Scientist: The target is aspartate kinase from Pseudoteredinibacter, possibly just one domain: MSGETQLSVLLSSMEPKLQSGRWVFATIAQEELAGVLEKIPASDIQGLYREAEGCSLILSEEQANSLNIECSEAFAAISLSIHSSLEAVGLTAAISTALAKDGISANVVAAYFHDHIYVPINKADDALACLNNLSKA

The starting binder is a 68-residue minibinder: DKEKRIRALFDNAENAARNAERSWEAAKRWAESGSPGAEELARMFLRRARRYLEMFEELVREIEEELN

This is the structural model for those sequences.
């Protein structure tokens, strides 16, 4: 099966789904991590990455504000239905390129089961439309 | 409109590069651990790093087209 045929099948079978919630990116000192995790329900944490500078978080805007954590602007999360291990070469490149050509900044974050795409909250509907159009091409 | 496309292309490329580096470092840590389960995790993170690098390369090509 050619690479274009594989990509076309994956594009047509990905089902972009806009998740509820407003999400922000933040960094906290590594020694603060345990205390933050103790205060926040697991459902309000989307991601955690340890870096040399500290712990990077993706968390609900509500929790970041309630704990007075300095954070980014708000993002929406769009999840793909396809298992991340099944993605062909080129799928995430096509997604990221299509969004960029519509002027939409995006952070594509791979997780164990699925990829999650974070876009500015005010671009959520435009991003979902872009991805739905891409899946029909 | 061109200015907005170029800004988004650079943003998306920067995010891809950062995610590639994170995935590469995770792959390296698991590959160096020596346990049998770690090899499978290392391969998973290498695939992620490769996907992010391919995303980065495509976004660079698109930037070059906008500058043409």
């Amino acid at each position: 099966m050619s690479g274009e045929t594989q990509l076309s099948v994956l594009l047509s079978s990905m089902e972009p789904k806009l998740q509820s919630g407003r999400w922000v990116f933040a960094t906290i000192a590594q020694e603060e991590l345990a205390g933050v995790l103790e205060k926040i329900p697991a459902s309000d944490i989307q991601g955690l990455y340890r870096e040399a500078e500290g712990c990077s978080l993706i968390l609900s805007e509500e929790q970041a504000n309630s704990l007075n954590i300095e954070c980014s602007e708000a993002f929406a999360a769009i999840s793909l239905s396809i298992h991340s291990s099944l993605e062909a070469v080129g799928l995430t490149a096509a997604i990221s390129t299509a969004l960029a050509k519509d002027g939409i900044s995006a952070n594509v974050v791979a997780a164990y089961f699925h990829d999650h795409i974070y876009v500015p909250i005010n671009k959520a509907d435009d991003a979902l439309a872009c991805l739905n159009n891409l899946s029909k091409a | 409109d061109k200015e907005k496309r170029i800004r988004a292309l650079f943003d998306n490329a920067e995010n891809a590069a950062r995610n590639a580096e994170r995935s590469w470092e995770a792959a390296k840590r698991w590959a160096e651990s020596g346990s049998p389960g770690a090899e499978e995790l290392a391969r998973m993170f290498l695939r992620r790093a490769r996907r992010y690098l391919e995303m980065f390369e495509e976004l660079v090509r698109e930037i070059e087209e906008e500058l043409n």

Where does it sit?

Colleague: Its two helices lie against the target's helix around Thr92 to Lys101 and the loop and strand running from Gly103 to Ala110. All structures and outcomes here are computed, not measured.

Scientist: Suppose the first round introduces Asn15→Thr and Arg48→Glu into the binder. What happens?

Colleague: Predicted binding falls sharply, with no reliable pose. Asn15 originally hydrogen-bonds to the backbone of target Ala106, and Arg48 to that of Ala111. Threonine may not reach, and glutamate cannot donate a hydrogen bond.

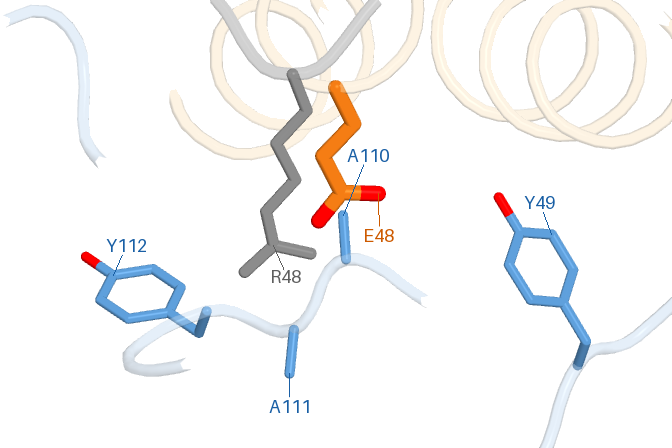
Arg48→Glu near target Ala110 and Ala111, with the old side chain gray, the new one orange and target residues blue. Dashes in these pictures mark polar contacts in a single prediction; the text follows the consensus of the predictions, so the two can differ.

Scientist: Rank Asn12→Phe, Arg22→Leu, Tyr52→Val and Glu54→Phe against the best design so far.

Colleague: The starting design is predicted to bind far more strongly, and the variant has no dependable placement. Glu54 hardly meets the target, but Asn12 and Tyr52 hydrogen-bond to its backbone, and Arg22 forms a salt bridge with its Glu51. Hydrophobic side chains can supply none of those bonds.

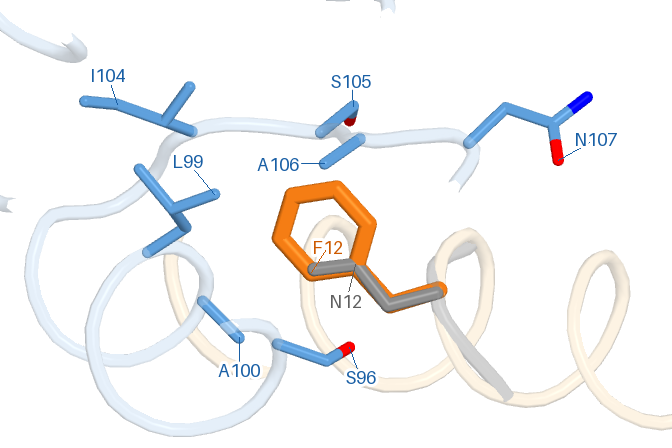
Asn12→Phe overlaid on the earlier pose, near target Ser96, Ile104 and Ala106.

Scientist: Does it bind better with Ala8→Asn, Asn15→Asp, Tyr52→Trp and Met55→Ile?

Colleague: No, the prediction is much worse, and the pose is uncertain. Ala8 nestles against target Ala100, Gly103 and Ile104, where something larger may not fit. Aspartate also lacks Asn15's hydrogen-bond donor, and tryptophan lacks Tyr52's hydroxyl.

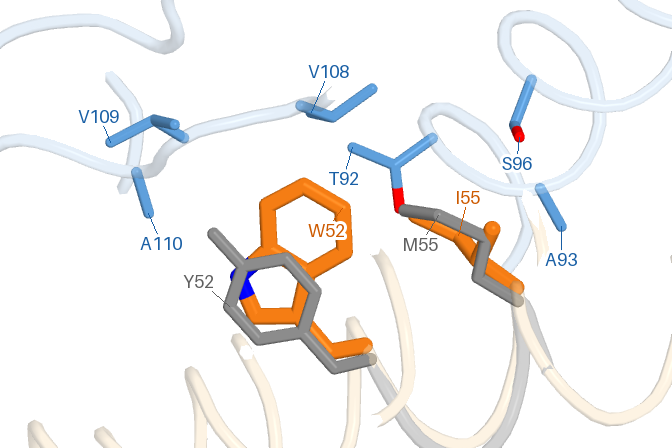
Met55→Ile and Tyr52→Trp overlaid on the earlier pose, near target Thr92, Ser96, Val108 and Ala110.

Scientist: Explain what Arg7→Lys, Arg48→His, Met55→Ile and Glu62→Pro do.

Colleague: They impair predicted binding. Lys7 only grazes target Ser105. His48 keeps Ala110 but loses the bond to Ala111, Ile55 loses contact with Ser96, and Pro62 gives up the salt bridge to Lys101 and may distort its helix. Despite some added packing elsewhere, binder Tyr52 also loses its bond to Val108. The blame can't be assigned to one replacement.

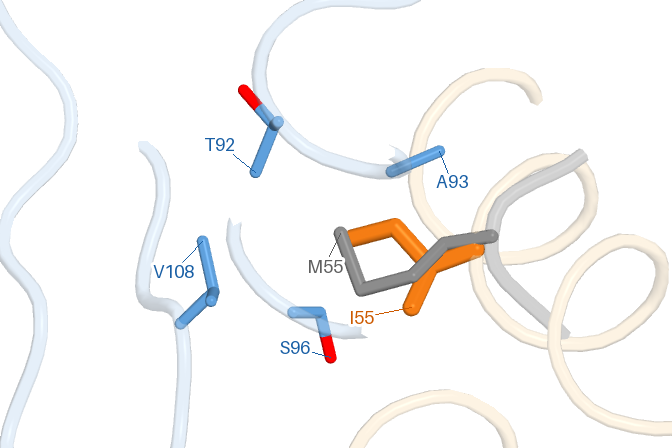
Met55→Ile beside target Thr92, Ala93, Ser96 and Val108.

Scientist: What happens with Asn12→Thr, Asn15→Ala, Arg22→His and Leu59→Asn?

Colleague: Modelled binding drops steeply, leaving no trustworthy pose. The two original asparagines bond to the target backbone, both reaching Ala106, and shorter side chains probably cannot copy that arrangement. Histidine is also a poor substitute for arginine's charge beside target Glu51, while Asn59 puts a polar group where leucine rests against Ser96.

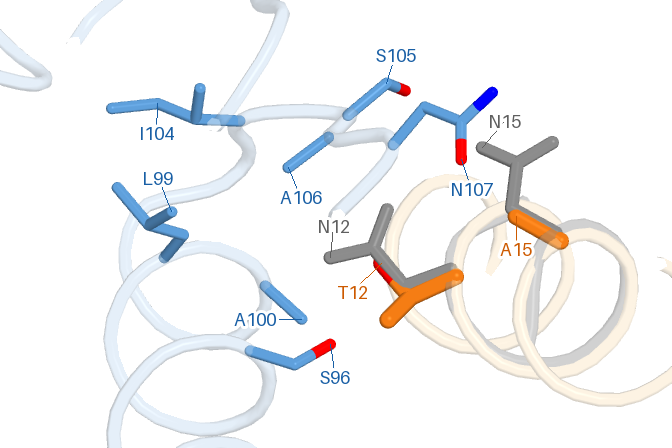
Asn12→Thr and Asn15→Ala overlaid on the earlier pose, near target Ser96, Ala106 and Asn107.

Scientist: How does a variant with Leu9→Tyr, Asn15→Asp, Arg22→Asp and Leu59→Val rank?

Colleague: Far below the starting design in predicted binding, with its position unresolved. Asp22 would face target Glu51 with a like charge, and Asp15 again removes a donor. The other replacements alter packing against Ala100 and Ser96, with effects that can't be separated.

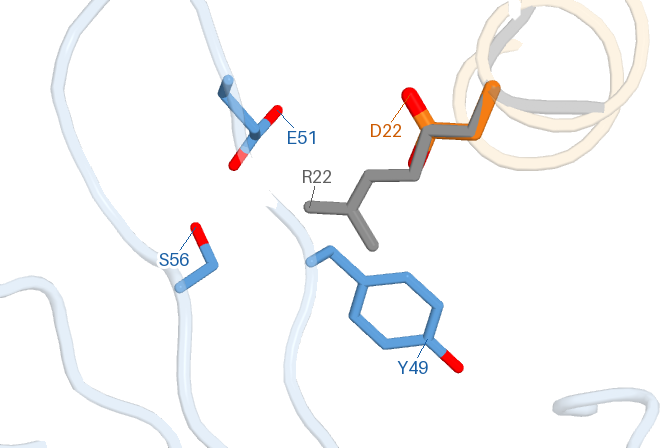
Arg22→Asp overlaid on the earlier pose, near target Tyr49, Glu51 and Ser56.

Scientist: Is binding better with Lys4→Thr, Arg22→Gln, Arg48→Ala and Tyr52→Val?

Colleague: No, it is predicted to be far worse. Position 4 stays peripheral, and Gln22 trades the salt bridge for hydrogen bonds to target Glu51 and Tyr49. Ala48 only brushes Ala110, Val52 makes no lasting contact, and binder Asn12 loses its bond to Ile104. Shrinking both 48 and 52 plausibly loosens the hold on the target strand.

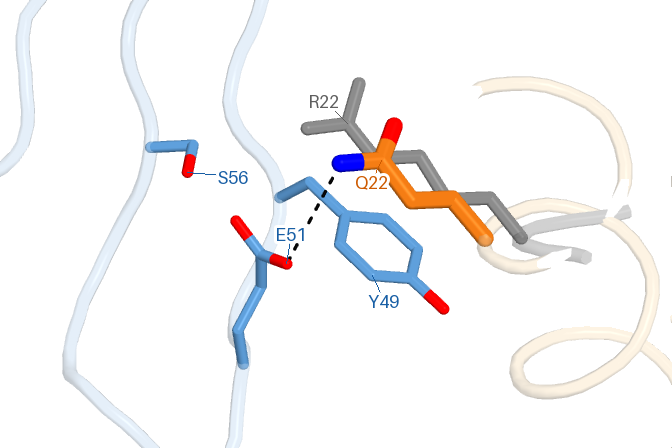
Arg22→Gln beside target Tyr49, Glu51 and Ser56.

Scientist: What do Lys4→His and Tyr52→Trp do?

Colleague: They severely impair predicted binding, and no convincing pose emerges. Lys4 merely skims target Gly103, whereas Tyr52 packs against Val108 and Ala110 and bonds to both backbones. That makes tryptophan the likelier cause, suggesting that an aromatic ring alone is not enough.

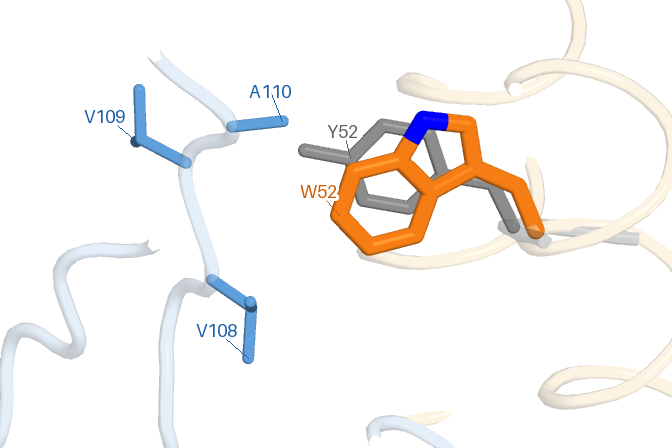
Tyr52→Trp near target Val108, Val109 and Ala110.

Scientist: Suppose the next round brings Arg5→Tyr, Glu54→Asp, Leu59→Val and Glu62→Ser.

Colleague: Computed binding decreases greatly, without a credible pose. Arg5, Leu59 and Glu62 originally cover the target helix at Ser96, Thr97 and Lys101. Valine and serine may leave gaps there, and valine and aspartate are weaker helix formers than the residues they replace.

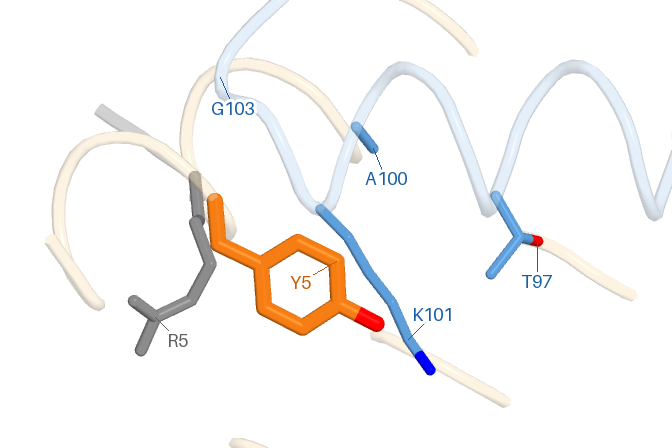
Arg5→Tyr near target Thr97, Ala100 and Lys101.

Scientist: Which ranks higher, the best design so far or one with Met44→Gln and Glu58→Asp?

Colleague: The starting design is predicted to bind more strongly. Asp58 still touches target Ala93, but Gln44 has little of methionine's contact with Tyr112, and binder Arg48 loses its bond to Ala111. Methionine's nonpolar side chain may suit that aromatic ring better.

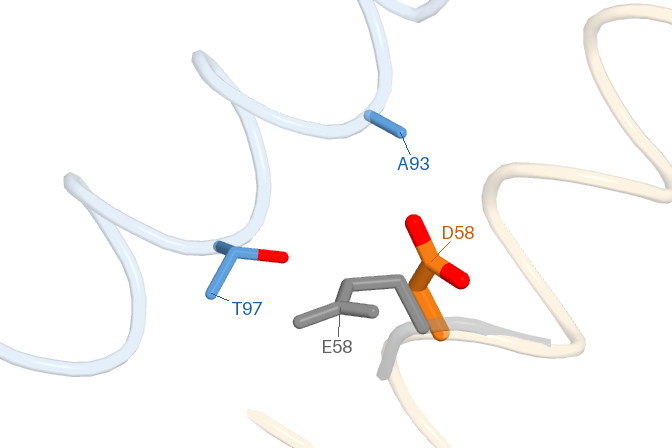
Glu58→Asp beside target Ala93 and Thr97.

Scientist: Does binding improve with Ala8→Phe, Arg48→Ser, Arg51→Leu and Glu54→Trp?

Colleague: No, it is expected to be much worse, and the placement is unreliable. Phenylalanine probably crowds Ala8's snug site. Leucine cannot keep Arg51's salt bridges to target Glu87 and Asp115, and Ser48 may be too short to rest on Ala110.

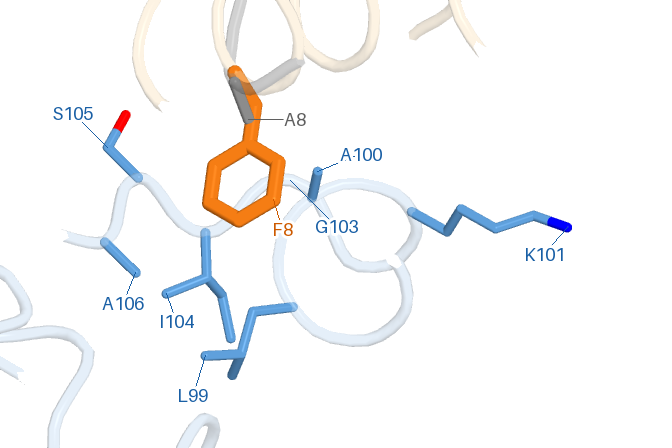
Ala8→Phe overlaid on the earlier pose, near target Ala100, Gly103 and Ile104.

Scientist: Explain the effect of Leu9→Gln, Asn15→Leu, Arg22→Ser and Arg48→Lys.

Colleague: They badly weaken modelled binding, with no well-defined pose. Lys48 preserves the charge, but Leu15 cannot bond to target Ala106, Ser22 cannot form a salt bridge with Glu51, and Gln9 makes the contact with Ala100 more polar. Any of these could contribute.

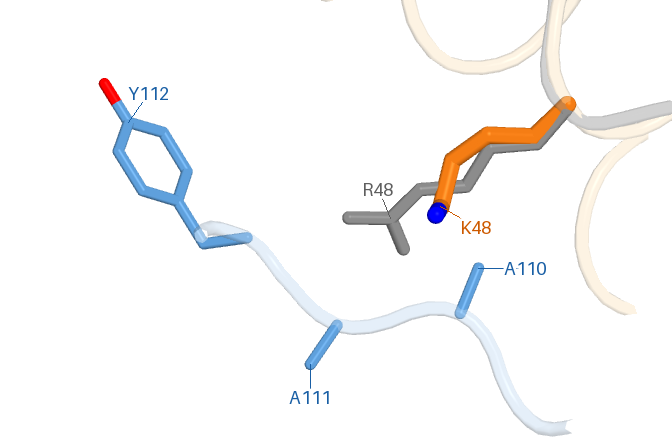
Arg48→Lys overlaid on the earlier pose, near target Ala110, Ala111 and Tyr112.

Scientist: What happens with Leu9→Tyr, Glu21→Arg, Met55→Glu and Glu58→Ala?

Colleague: Predicted binding increases, making this the best design so far, and all four carry forward. Tyr9 extends leucine's packing from target Ala100 to Lys101. Glu55 loses Val108 but keeps Thr92, Ala93 and Ser96, adding a hydrogen bond to that serine. Arg21 just reaches Glu51, and Ala58 only brushes the target helix.

The new contacts may outweigh two losses, binder Asn12's bond to Ile104 and Glu62's salt bridge to Lys101. No replacement earns sole credit, and Tyr9 also appears in an earlier variant that fares badly.

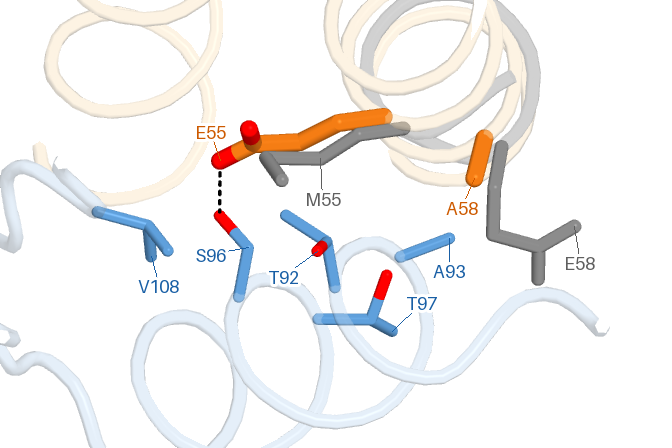
Met55→Glu and Glu58→Ala beside target Thr92, Ala93, Ser96 and Thr97.

Scientist: Rank Tyr9→Trp and Arg22→Pro against that design.

Colleague: The variant is predicted to be far weaker. Trp9 keeps target Ala100 but loses Lys101, while Pro22 abandons Tyr49 and Glu51 and probably disrupts its helix. Binder Arg51 gains a hydrogen bond to Thr92, but Tyr52 loses its bond to Val108.

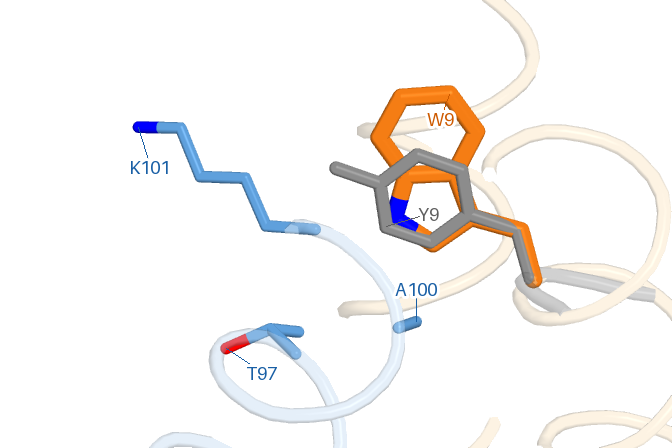
Tyr9→Trp beside target Thr97, Ala100 and Lys101.

Scientist: Is it better with Ala8→Gly, Asp11→Asn, Arg48→Lys and Arg51→Phe?

Colleague: No, the prediction is far worse, with no secure pose. Asn11 might preserve aspartate's bond to target Ser105, and Lys48 might still reach Ala110. But glycine removes Ala8's packing methyl group and tends to loosen helices, and phenylalanine cannot form Arg51's salt bridge with Glu87.

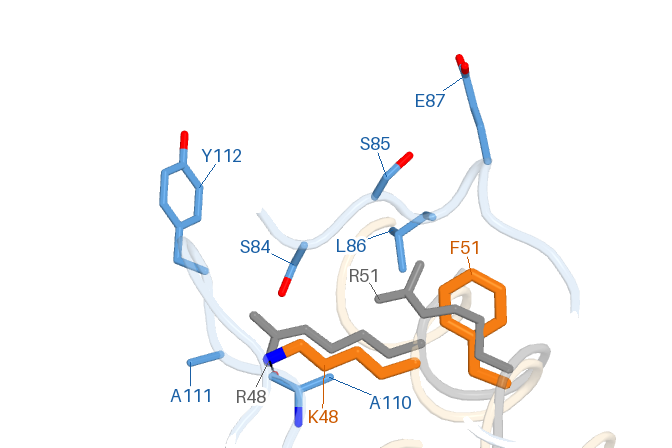
Arg48→Lys and Arg51→Phe near target Glu87, Ala110 and Ala111.

Scientist: What do Lys4→Glu and Arg48→His do?

Colleague: They enhance predicted binding, and both are kept. Glu4 grazes target Gly103 just as lysine does, while His48 keeps Ala110 and gives up Ala111. These contacts don't explain the gain. His48 is evidently compatible with the interface, although it also appears in the weaker variant containing Pro62.

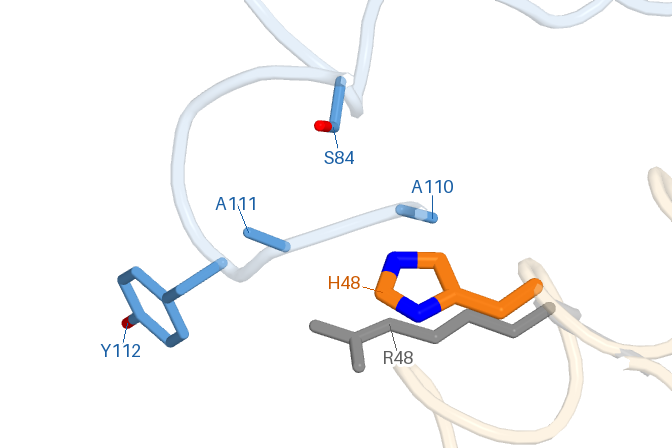
Arg48→His near target Ser84, Ala110, Ala111 and Tyr112.

Scientist: Which design is best overall?

Colleague: That one, carrying Lys4→Glu, Leu9→Tyr, Glu21→Arg, Arg48→His, Met55→Glu and Glu58→Ala. It is predicted to bind far better than the start, and its modelled interface is confident.

Its sequence is: DKEERIRAYFDNAENAARNARRSWEAAKRWAESGSPGAEELARMFLRHARRYLEEFEALVREIEEELN

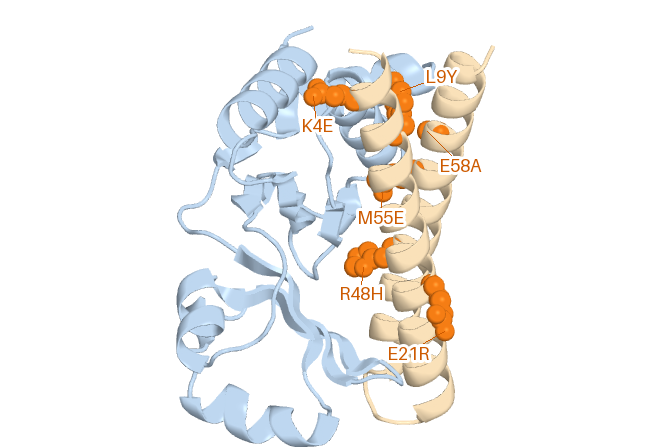
The whole final complex, with the target pale blue, the binder pale orange and side chains that differ from the start as orange spheres.

Scientist: So what does this target want from a binder?

Colleague: The predictions favor side chains that hydrogen-bond to its exposed backbone: binder Asn12 to Ser96 and Ala106, Asn15 to Ala106, Asn19 to Val108, and Tyr52 to Val108 and Ala110. On either side, they favor positive charge, with binder Arg22 meeting target Glu51 and binder Arg51 meeting Glu87 and Asp115.

Along the target helix, the favored design has a small alanine at 8, tyrosine at 9 against Ala100 and Lys101, glutamate at 55 bonding to Ser96, and leucine at 59 for packing. Met44 covers target Tyr112, and position 48 accommodates arginine or histidine against Ala110.

The predictions argue against bulk at 8, losing the backbone-bonding groups at 12, 15 and 52, removing the charge at 22 or 51, and putting proline in either helix. Since every round combines replacements, each of these single-position preferences remains an inference.